Engineer: The target is a DUF600 domain-containing protein from unclassified Massilia: MNQTMSEEFYQKIGSEALSWVEDYGGKMLVYAELDDGFIAASMVYESKTPGEATFKFCPSELQDVITSFWENWNKTAGNKTWKVLIYLINSDDFSIDLIYPDQIDPNETATDRRTRIFKSHFPSSRIDYSDPELDDDN

The starting nanobody, numbered sequentially, is: QVQLAESGGGLVQPGGSLRLSCSASGGTNSILSMGWYRQAPGKQRELVASIKTLIAEGTNYADSVKGRFTISRDNVEKRVYLEMNNLKPEDTAVYYCNAKILRLEYWGQGTQVTVSS

Co-folded model of the target and the binder:
């Protein structure tokens, strides 16, 4: 994948993620873990209420964009296959960290790694992990 | 692709008023900000006003237009307006609508504003 094609994927991931937020306060992190035939992707974004953030699983549309990026990345000569994508939007821009298998603690679960990364980027926010549809059944 | 269309330019006397409008179409749900830039002959394009379109607050104005120009948004119609009052000859320029989605910027074709006696 050439540099221009990677930039196109970076822009697509961010644009797709932004289309799925409500009550958005200007900061978002998408965490995705990939393997052959597998993606687990989640996001946290700040609400307009200070100190409040929302967790959600990424919609299939966003997962498809991330999967397409990963597949095209792997087809590019010289690229090493990454395992975790950390995609941060802050105000008007984004930053990307790609985490490779040799950087992953084999004793840390994927859920614990994701939670640690969300907390490290949202240290002053209360992250609402609830699923209101399932937990709201009184 | 986002597409922008400006309207409302024209000829006006000093002290007069104009209202510019910009409509956005295409993939507009991810637009983080919209704004107006202007370019006079022989000068670089400069920011006039901008407004955040996805979050609740965030307007910004060039010092030369503060108190005279007002930017506003209509998220239902996906429009941004620039109300220009007390116009001066130095406001003469082509005015361009701008929209930003992260690192991508989109531009309209521009509308001429001429302030002359």
């Amino acid at each position: 994948m050439n540099q221009t094609m990677s930039e196109e994927f970076y822009q697509k991931i961010g644009s797709e993620a932004l289309s799925w937020v409500e009550d958005y306060g200007g900061k978002m992190l998408v965490y995705a873990e990939l393997d052959d035939g597998f993606i687990a992707a989640s996001m946290v974004y700040e609400s307009k209420t200070p100190g409040e953030a929302t967790f959600k699983f990424c919609p299939s549309e966003l997962q498809d964009v991330i999967t397409s990026f990963w597949e095209n990345w792997n087809k590019t000569a010289g690229n090493k296959t990454w395992k975790v994508l950390i995609y941060l939007i802050n105000s008007d821009d984004f930053s990307i960290d790609l985490i490779y298998p040799d950087q992953i603690d084999p004793n840390e679960t994927a859920t614990d790694r994701r939670t640690r990364i969300f907390k490290s980027h949202f240290p002053s926010s209360r992250i609402d992990y609830s699923d209101p549809e399932l937990d709201d059944d009184n | 692709q986002v597409q922008l269309a400006e309207s409302g330019g024209g000829l006006v006397q000093p002290g007069g008023s104009l209202r510019l409008s910009c409509s956005a179409s295409g993939g507009t749900n991810s637009i983080l900000s919209m704004g107006w830039y202007r370019q006079a002959p022989g000068k670089q394009r400069e920011l006039v006003a901008s407004i955040k379109t996805l979050i609740a607050e965030g307007t910004n104005y060039a010092d030369s237009v503060k108190g005279r120009f007002t930017i506003s948004r209509d998220n239902v119609e996906k429009r941004v307006y620039l109300e220009m009052n007390n116009l001066k000859p130095e406001d003469t320029a082509v005015y361009y609508c701008n929209a930003k989605i992260l690192r991508l910027e989109y531009w309209g074709q521009g509308t001429q504003v001429t302030v002359s006696s």

Analyst: Every structure and every gain, loss or tie discussed here is computed, not measured.

Engineer: What does I101H+L102I do? In the binder's CDR3, Ile101 lies against target Ser15 and makes a backbone hydrogen bond to Gln11. Leu102 nestles among target Gly14, Leu18, Ile89, Asp93 and Phe94.

Analyst: The pair is predicted to weaken binding greatly, leaving no reliable bound arrangement. Histidine adds polarity and isoleucine branches closer to the backbone, so either could spoil the fit.

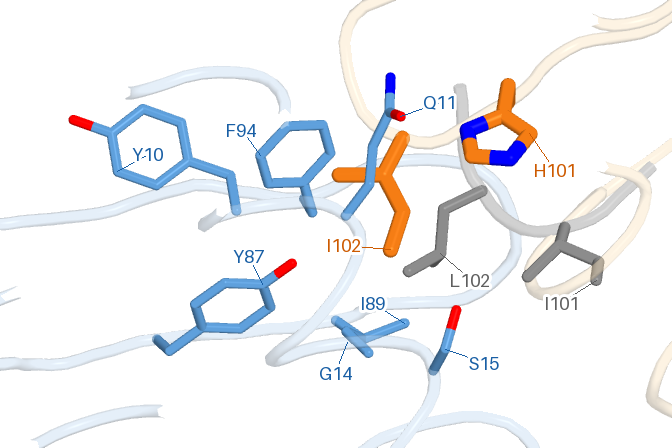
I101H+L102I near target Gln11, Ser15 and Phe94, with old side chains gray, new ones orange and target residues blue. Dashes in these pictures mark polar contacts in a single prediction; only those that persist from model to model count as bonds in the text.

Engineer: And L104Y alone? Leu104, also in CDR3, rests on target Gln11.

Analyst: Expect a steep drop in affinity. The binder's placement becomes uncertain, perhaps because an aromatic ring is too bulky beside that helix.

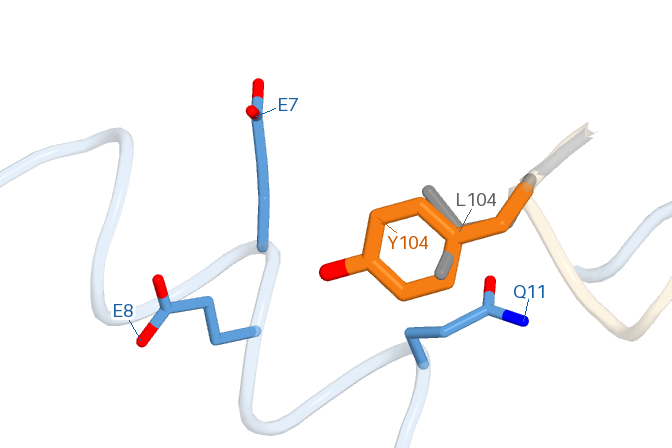
L104Y overlaid on the earlier pose, near target Glu7, Glu8 and Gln11.

Engineer: What about L102S+L104F, replacing both the leucine by target Phe94 and the one on Gln11?

Analyst: This mutant is expected to reduce affinity sharply, with no dependable pose. Serine gives up nonpolar surface while phenylalanine adds bulk, and their effects can't be separated.

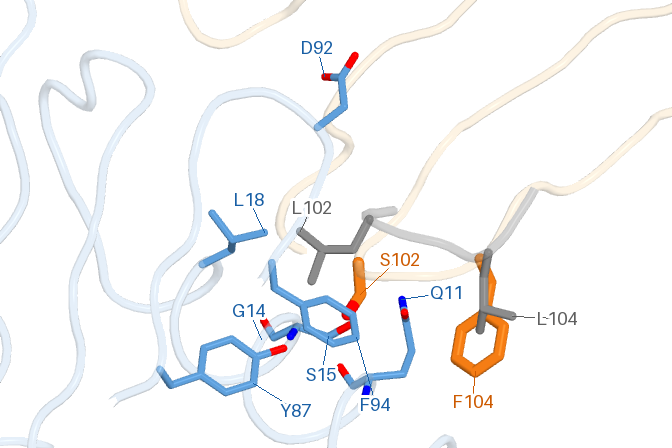
L102S+L104F overlaid on the earlier pose, near target Gln11, Leu18 and Phe94.

Engineer: How does R103K fare? Arg103 in CDR3 lies along target Asp93 and Phe94, forms a salt bridge with Asp93 and hydrogen-bonds to Phe94's backbone. Its own backbone bonds to Gln11.

Analyst: It is predicted to weaken binding. Lysine keeps the salt bridge, the Gln11 bond and the Phe94 packing. The hydrogen bond to Phe94 goes, however, and neither Lys103 nor the binder's Leu102 packs against Asp93. Arginine's broad guanidinium group probably serves several partners better than a single amine can.

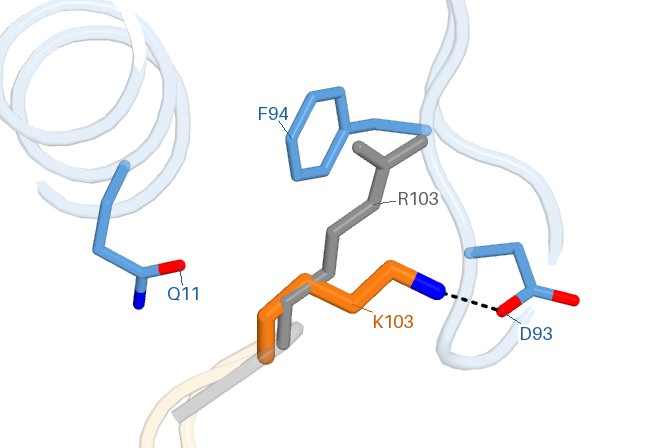
R103K beside target Gln11, Asp93 and Phe94.

Engineer: And R103Q, at that same contact with target Asp93 and Phe94?

Analyst: The predicted loss of affinity is large, and no convincing complex emerges. Glutamine is shorter and neutral, so the comparison with lysine suggests that the salt bridge matters.

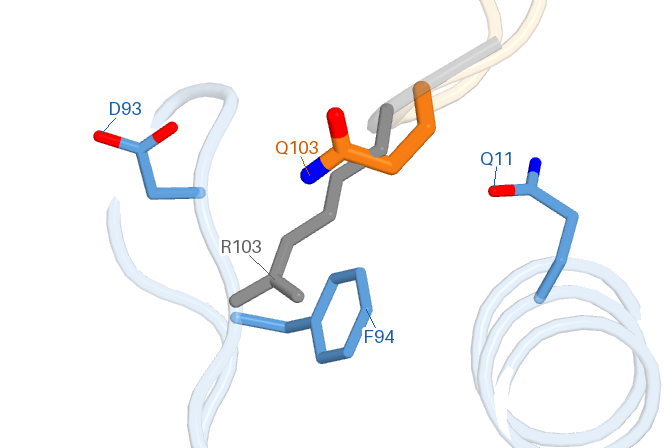
R103Q beside target Gln11, Asp93 and Phe94.

Engineer: Take L32I+L54R. Leu32 in CDR1 touches target Leu18, and Leu54 in CDR2 touches target Tyr24.

Analyst: Together they are expected to reduce affinity severely. With no trustworthy pose, the cause could be the altered branching at 32, the large charged group at 54, or both.

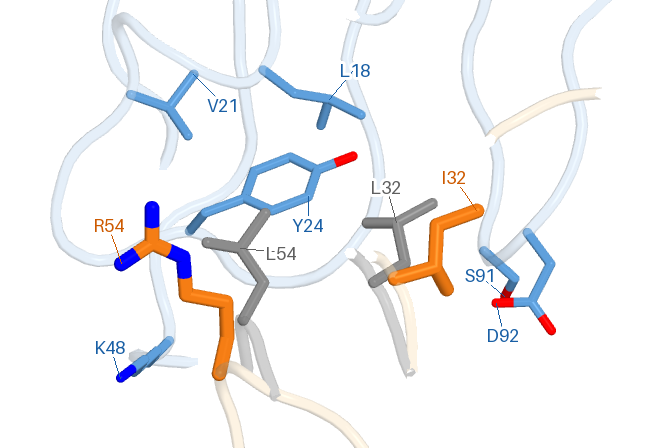
L32I+L54R overlaid on the earlier pose, near target Leu18, Tyr24 and Asp92.

Engineer: What of S30T+L102Y? Ser30 in CDR1 sits against target Ser15 and hydrogen-bonds to its backbone, while Leu102 occupies the patch around target Leu18, Ile89 and Phe94.

Analyst: Binding is predicted to weaken drastically, and the binder has no settled position. Both side chains grow, so crowding is plausible at either site.

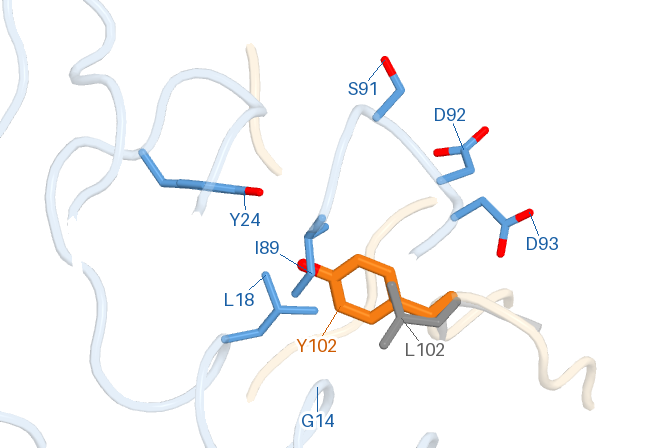
S30T+L102Y overlaid on the earlier pose, with position 102 near target Gly14, Leu18 and Ile89.

Engineer: How about I55Y? Ile55 in CDR2 rests on target loop residues Tyr24 and Gly25.

Analyst: That change is expected to enhance affinity, making this the best design so far. Tyr55 keeps both contacts, extends to target Gly26 and Ser91, and hydrogen-bonds to Asp92. It seems to suit the spot by bridging two loops, with a flat ring to lie against the glycines and a hydroxyl for the acid.

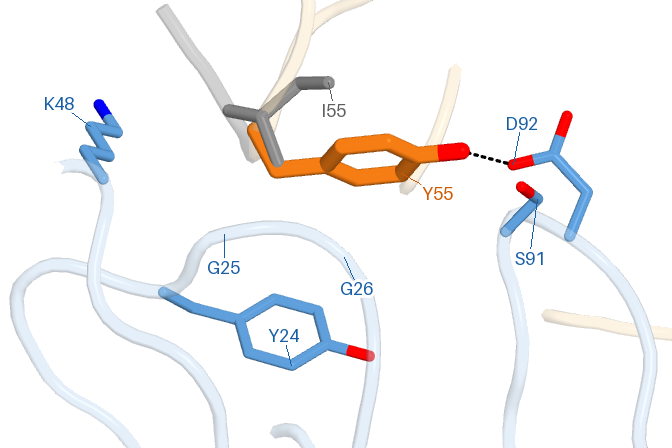
I55Y among target Tyr24, Gly25, Gly26, Ser91 and Asp92.

Engineer: With Tyr55 in place, what does L104V do to the leucine's contact with target Gln11?

Analyst: It is predicted to strengthen binding, so Val104 joins Tyr55 in the best design so far. Valine still touches Gln11 and gains no partner, so the contacts don't explain the improvement. Given the tyrosine result at 104, a compact side chain may simply fit more easily.

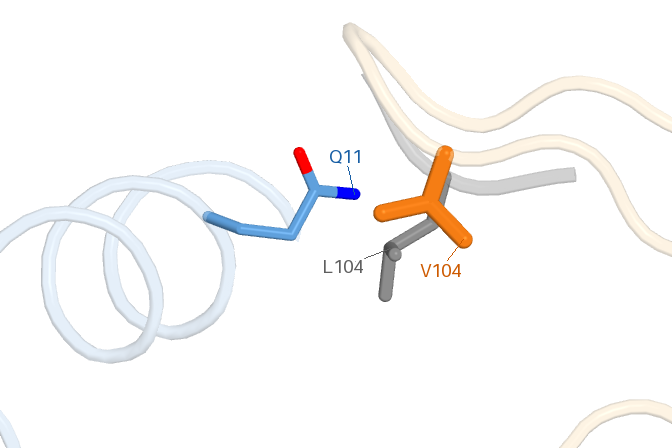
L104V against target Gln11.

Engineer: On that design, what about L102F by itself? Leu102 is surrounded by target Gly14, Leu18, Ile89, Asp93 and Phe94.

Analyst: Affinity is expected to fall steeply, and the complex is no longer well defined. Phenylalanine is hydrophobic too, so the patch probably selects for shape as well as for nonpolar character.

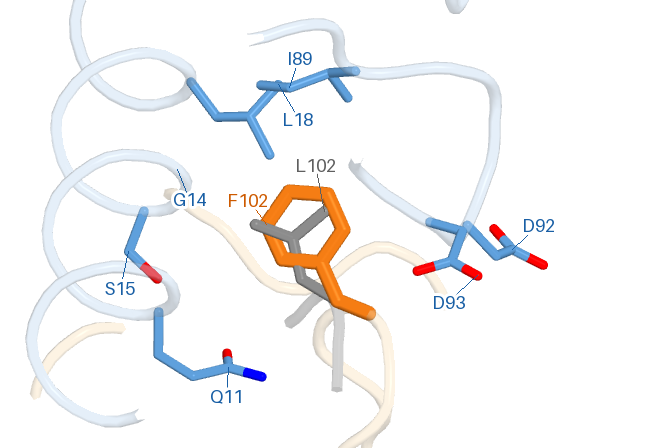
L102F near target Gly14, Leu18, Ile89 and Asp93.

Engineer: And S30G? The binder's Ser30 now hydrogen-bonds to the backbone of both target Ser15 and Ser19, besides touching Ser15.

Analyst: The change is predicted to weaken binding. Gly30 loses those contacts and only grazes target Leu18. Removing the hydroxyl likely takes away an anchor on the helix, and glycine may also loosen the loop.

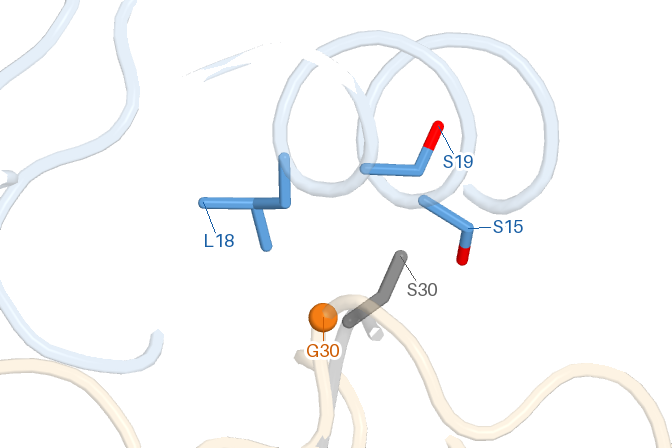
S30G beside target Ser15, Leu18 and Ser19.

Engineer: What happens with I101T, where isoleucine touches target Ser15 and bonds to Gln11 through its backbone?

Analyst: A large reduction in affinity is expected, with no credible binding pose. Threonine could in principle make the same backbone bond, so isoleucine's nonpolar bulk may be what holds this stretch in place.

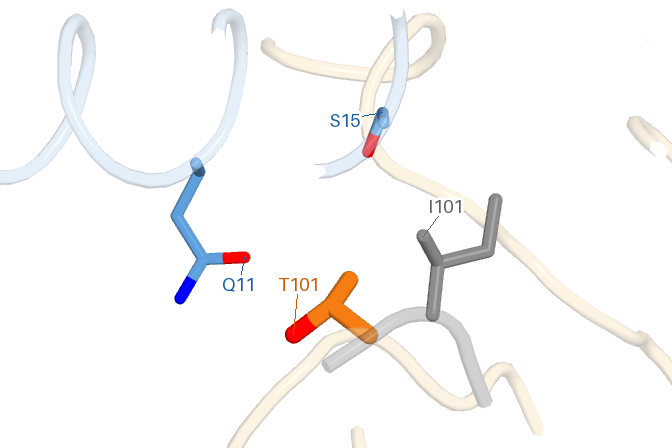
I101T beside target Gln11 and Ser15.

Engineer: Consider N29D+S30F. Asn29 in CDR1 leans on target Ser19, next to Ser30 and its bonds to Ser15 and Ser19.

Analyst: Predicted binding is far weaker, and the binder can't be placed reliably. Phenylalanine swaps a hydroxyl for a large ring, and aspartate brings negative charge toward an acidic target. Either might be responsible.

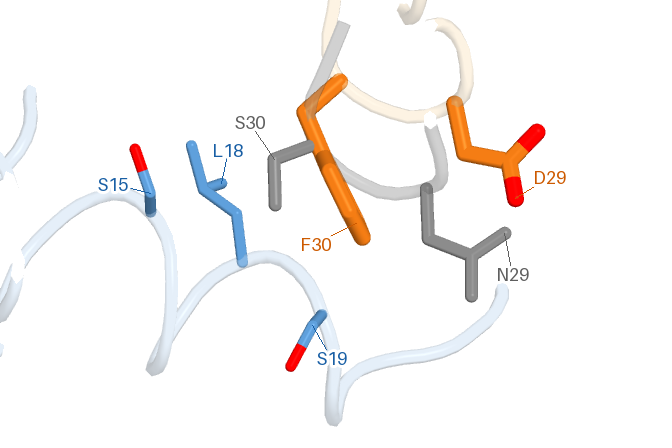
N29D+S30F near target Ser15, Leu18 and Ser19.

Engineer: What does L32F give? Leu32 at this stage contacts target Leu18 and Asp92.

Analyst: It is expected to reduce affinity greatly. Phe32 keeps both partners and adds target Ser91, while the binder's Ser30 picks up Leu18. But binder Lys52 loses its salt bridge to Asp92, Ile101 its bond to Gln11, and Leu102 its contact with Asp93. The ring appears to win local contact by shifting the rest of the interface.

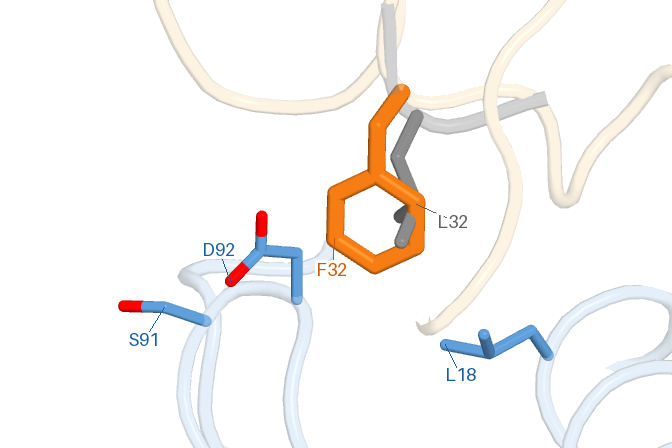
L32F beside target Leu18, Ser91 and Asp92.

Engineer: And L32I+I101H, altering the contacts with target Leu18 and Asp92 on one side and Gln11 and Ser15 on the other?

Analyst: This combination is predicted to weaken binding heavily and yields no clear pose. Each change has appeared in another unfavorable pair, but never alone, so neither can be singled out.

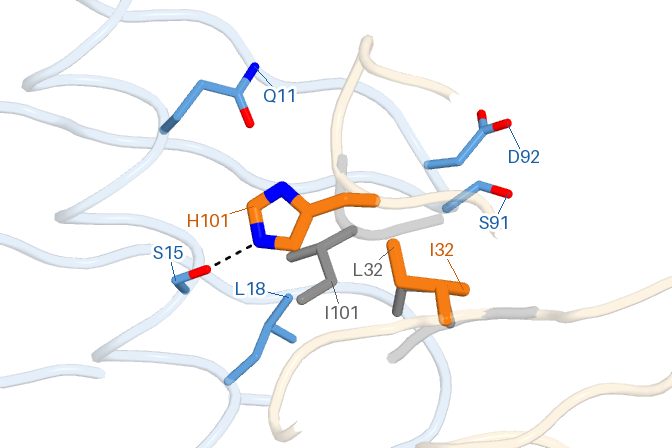
L32I+I101H near target Gln11, Ser15, Leu18 and Asp92.

Engineer: What about T53L+L54K in CDR2? Thr53 has no lasting contact with the target, and Leu54 lies on its Tyr24.

Analyst: The pair is expected to enhance affinity, and both changes are kept. Leu53 still has no steady partner. Lys54 stays on Tyr24 and hydrogen-bonds to the backbone of target Leu18 and Val21. The binder's Asn29 gains hydrogen bonds to Glu22 and the Ser19 backbone, although Lys52 loses its Asp92 salt bridge.

Lysine plausibly packs with its hydrocarbon stem while its amine meets carbonyls at the helix end, but the gain belongs to the pair. Arginine at 54 came with L32I, so the two basic residues can't be compared directly.

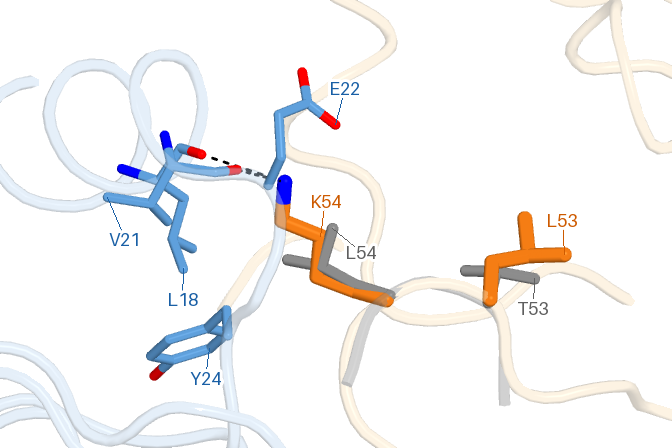
T53L+L54K near target Leu18, Val21, Glu22 and Tyr24.

Engineer: Which design comes out best overall?

Analyst: The one carrying T53L+L54K+I55Y+L104V. It is predicted to bind far more strongly than the starting nanobody, through a confidently modelled interface. Its sequence is: QVQLAESGGGLVQPGGSLRLSCSASGGTNSILSMGWYRQAPGKQRELVASIKLKYAEGTNYADSVKGRFTISRDNVEKRVYLEMNNLKPEDTAVYYCNAKILRVEYWGQGTQVTVSS

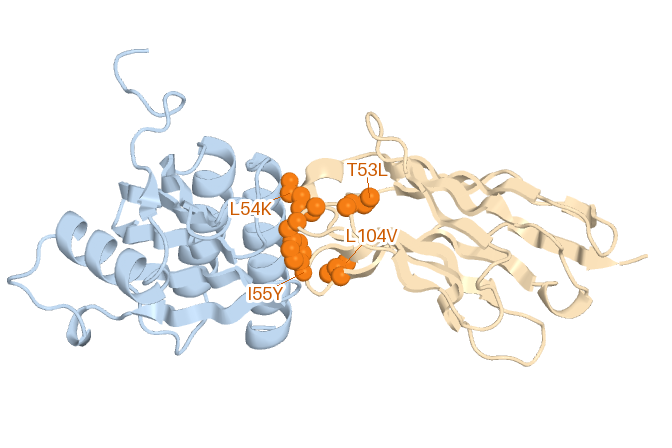
The final complex, with the target pale blue, the binder pale orange and the side chains that differ from the start as orange spheres.

Engineer: So what does this target want from a binder?

Analyst: The predictions favor a closely fitted CDR3. That means nonpolar Ile101 against target Ser15, Leu102 in the patch formed by Leu18, Ile89 and Phe94, and compact Val104 on Gln11. Arg103 supplies charge and hydrogen bonding, engaging target Asp93, Phe94 and, in the final model, Glu7.

In CDR1 they favor small polar residues, Asn29 and Ser30, along the target helix, with Leu32 against its Leu18. In CDR2 they favor Tyr55 spanning the target's loops to Asp92, and Lys54, alongside Leu53, reaching backbone carbonyls.

They argue against aromatic rings at binder positions 32, 102 and 104, polar threonine at 101, glycine at 30, and trading Arg103 for lysine or glutamine. Extra bulk looks useful at 55, where it adds contacts while keeping the existing ones.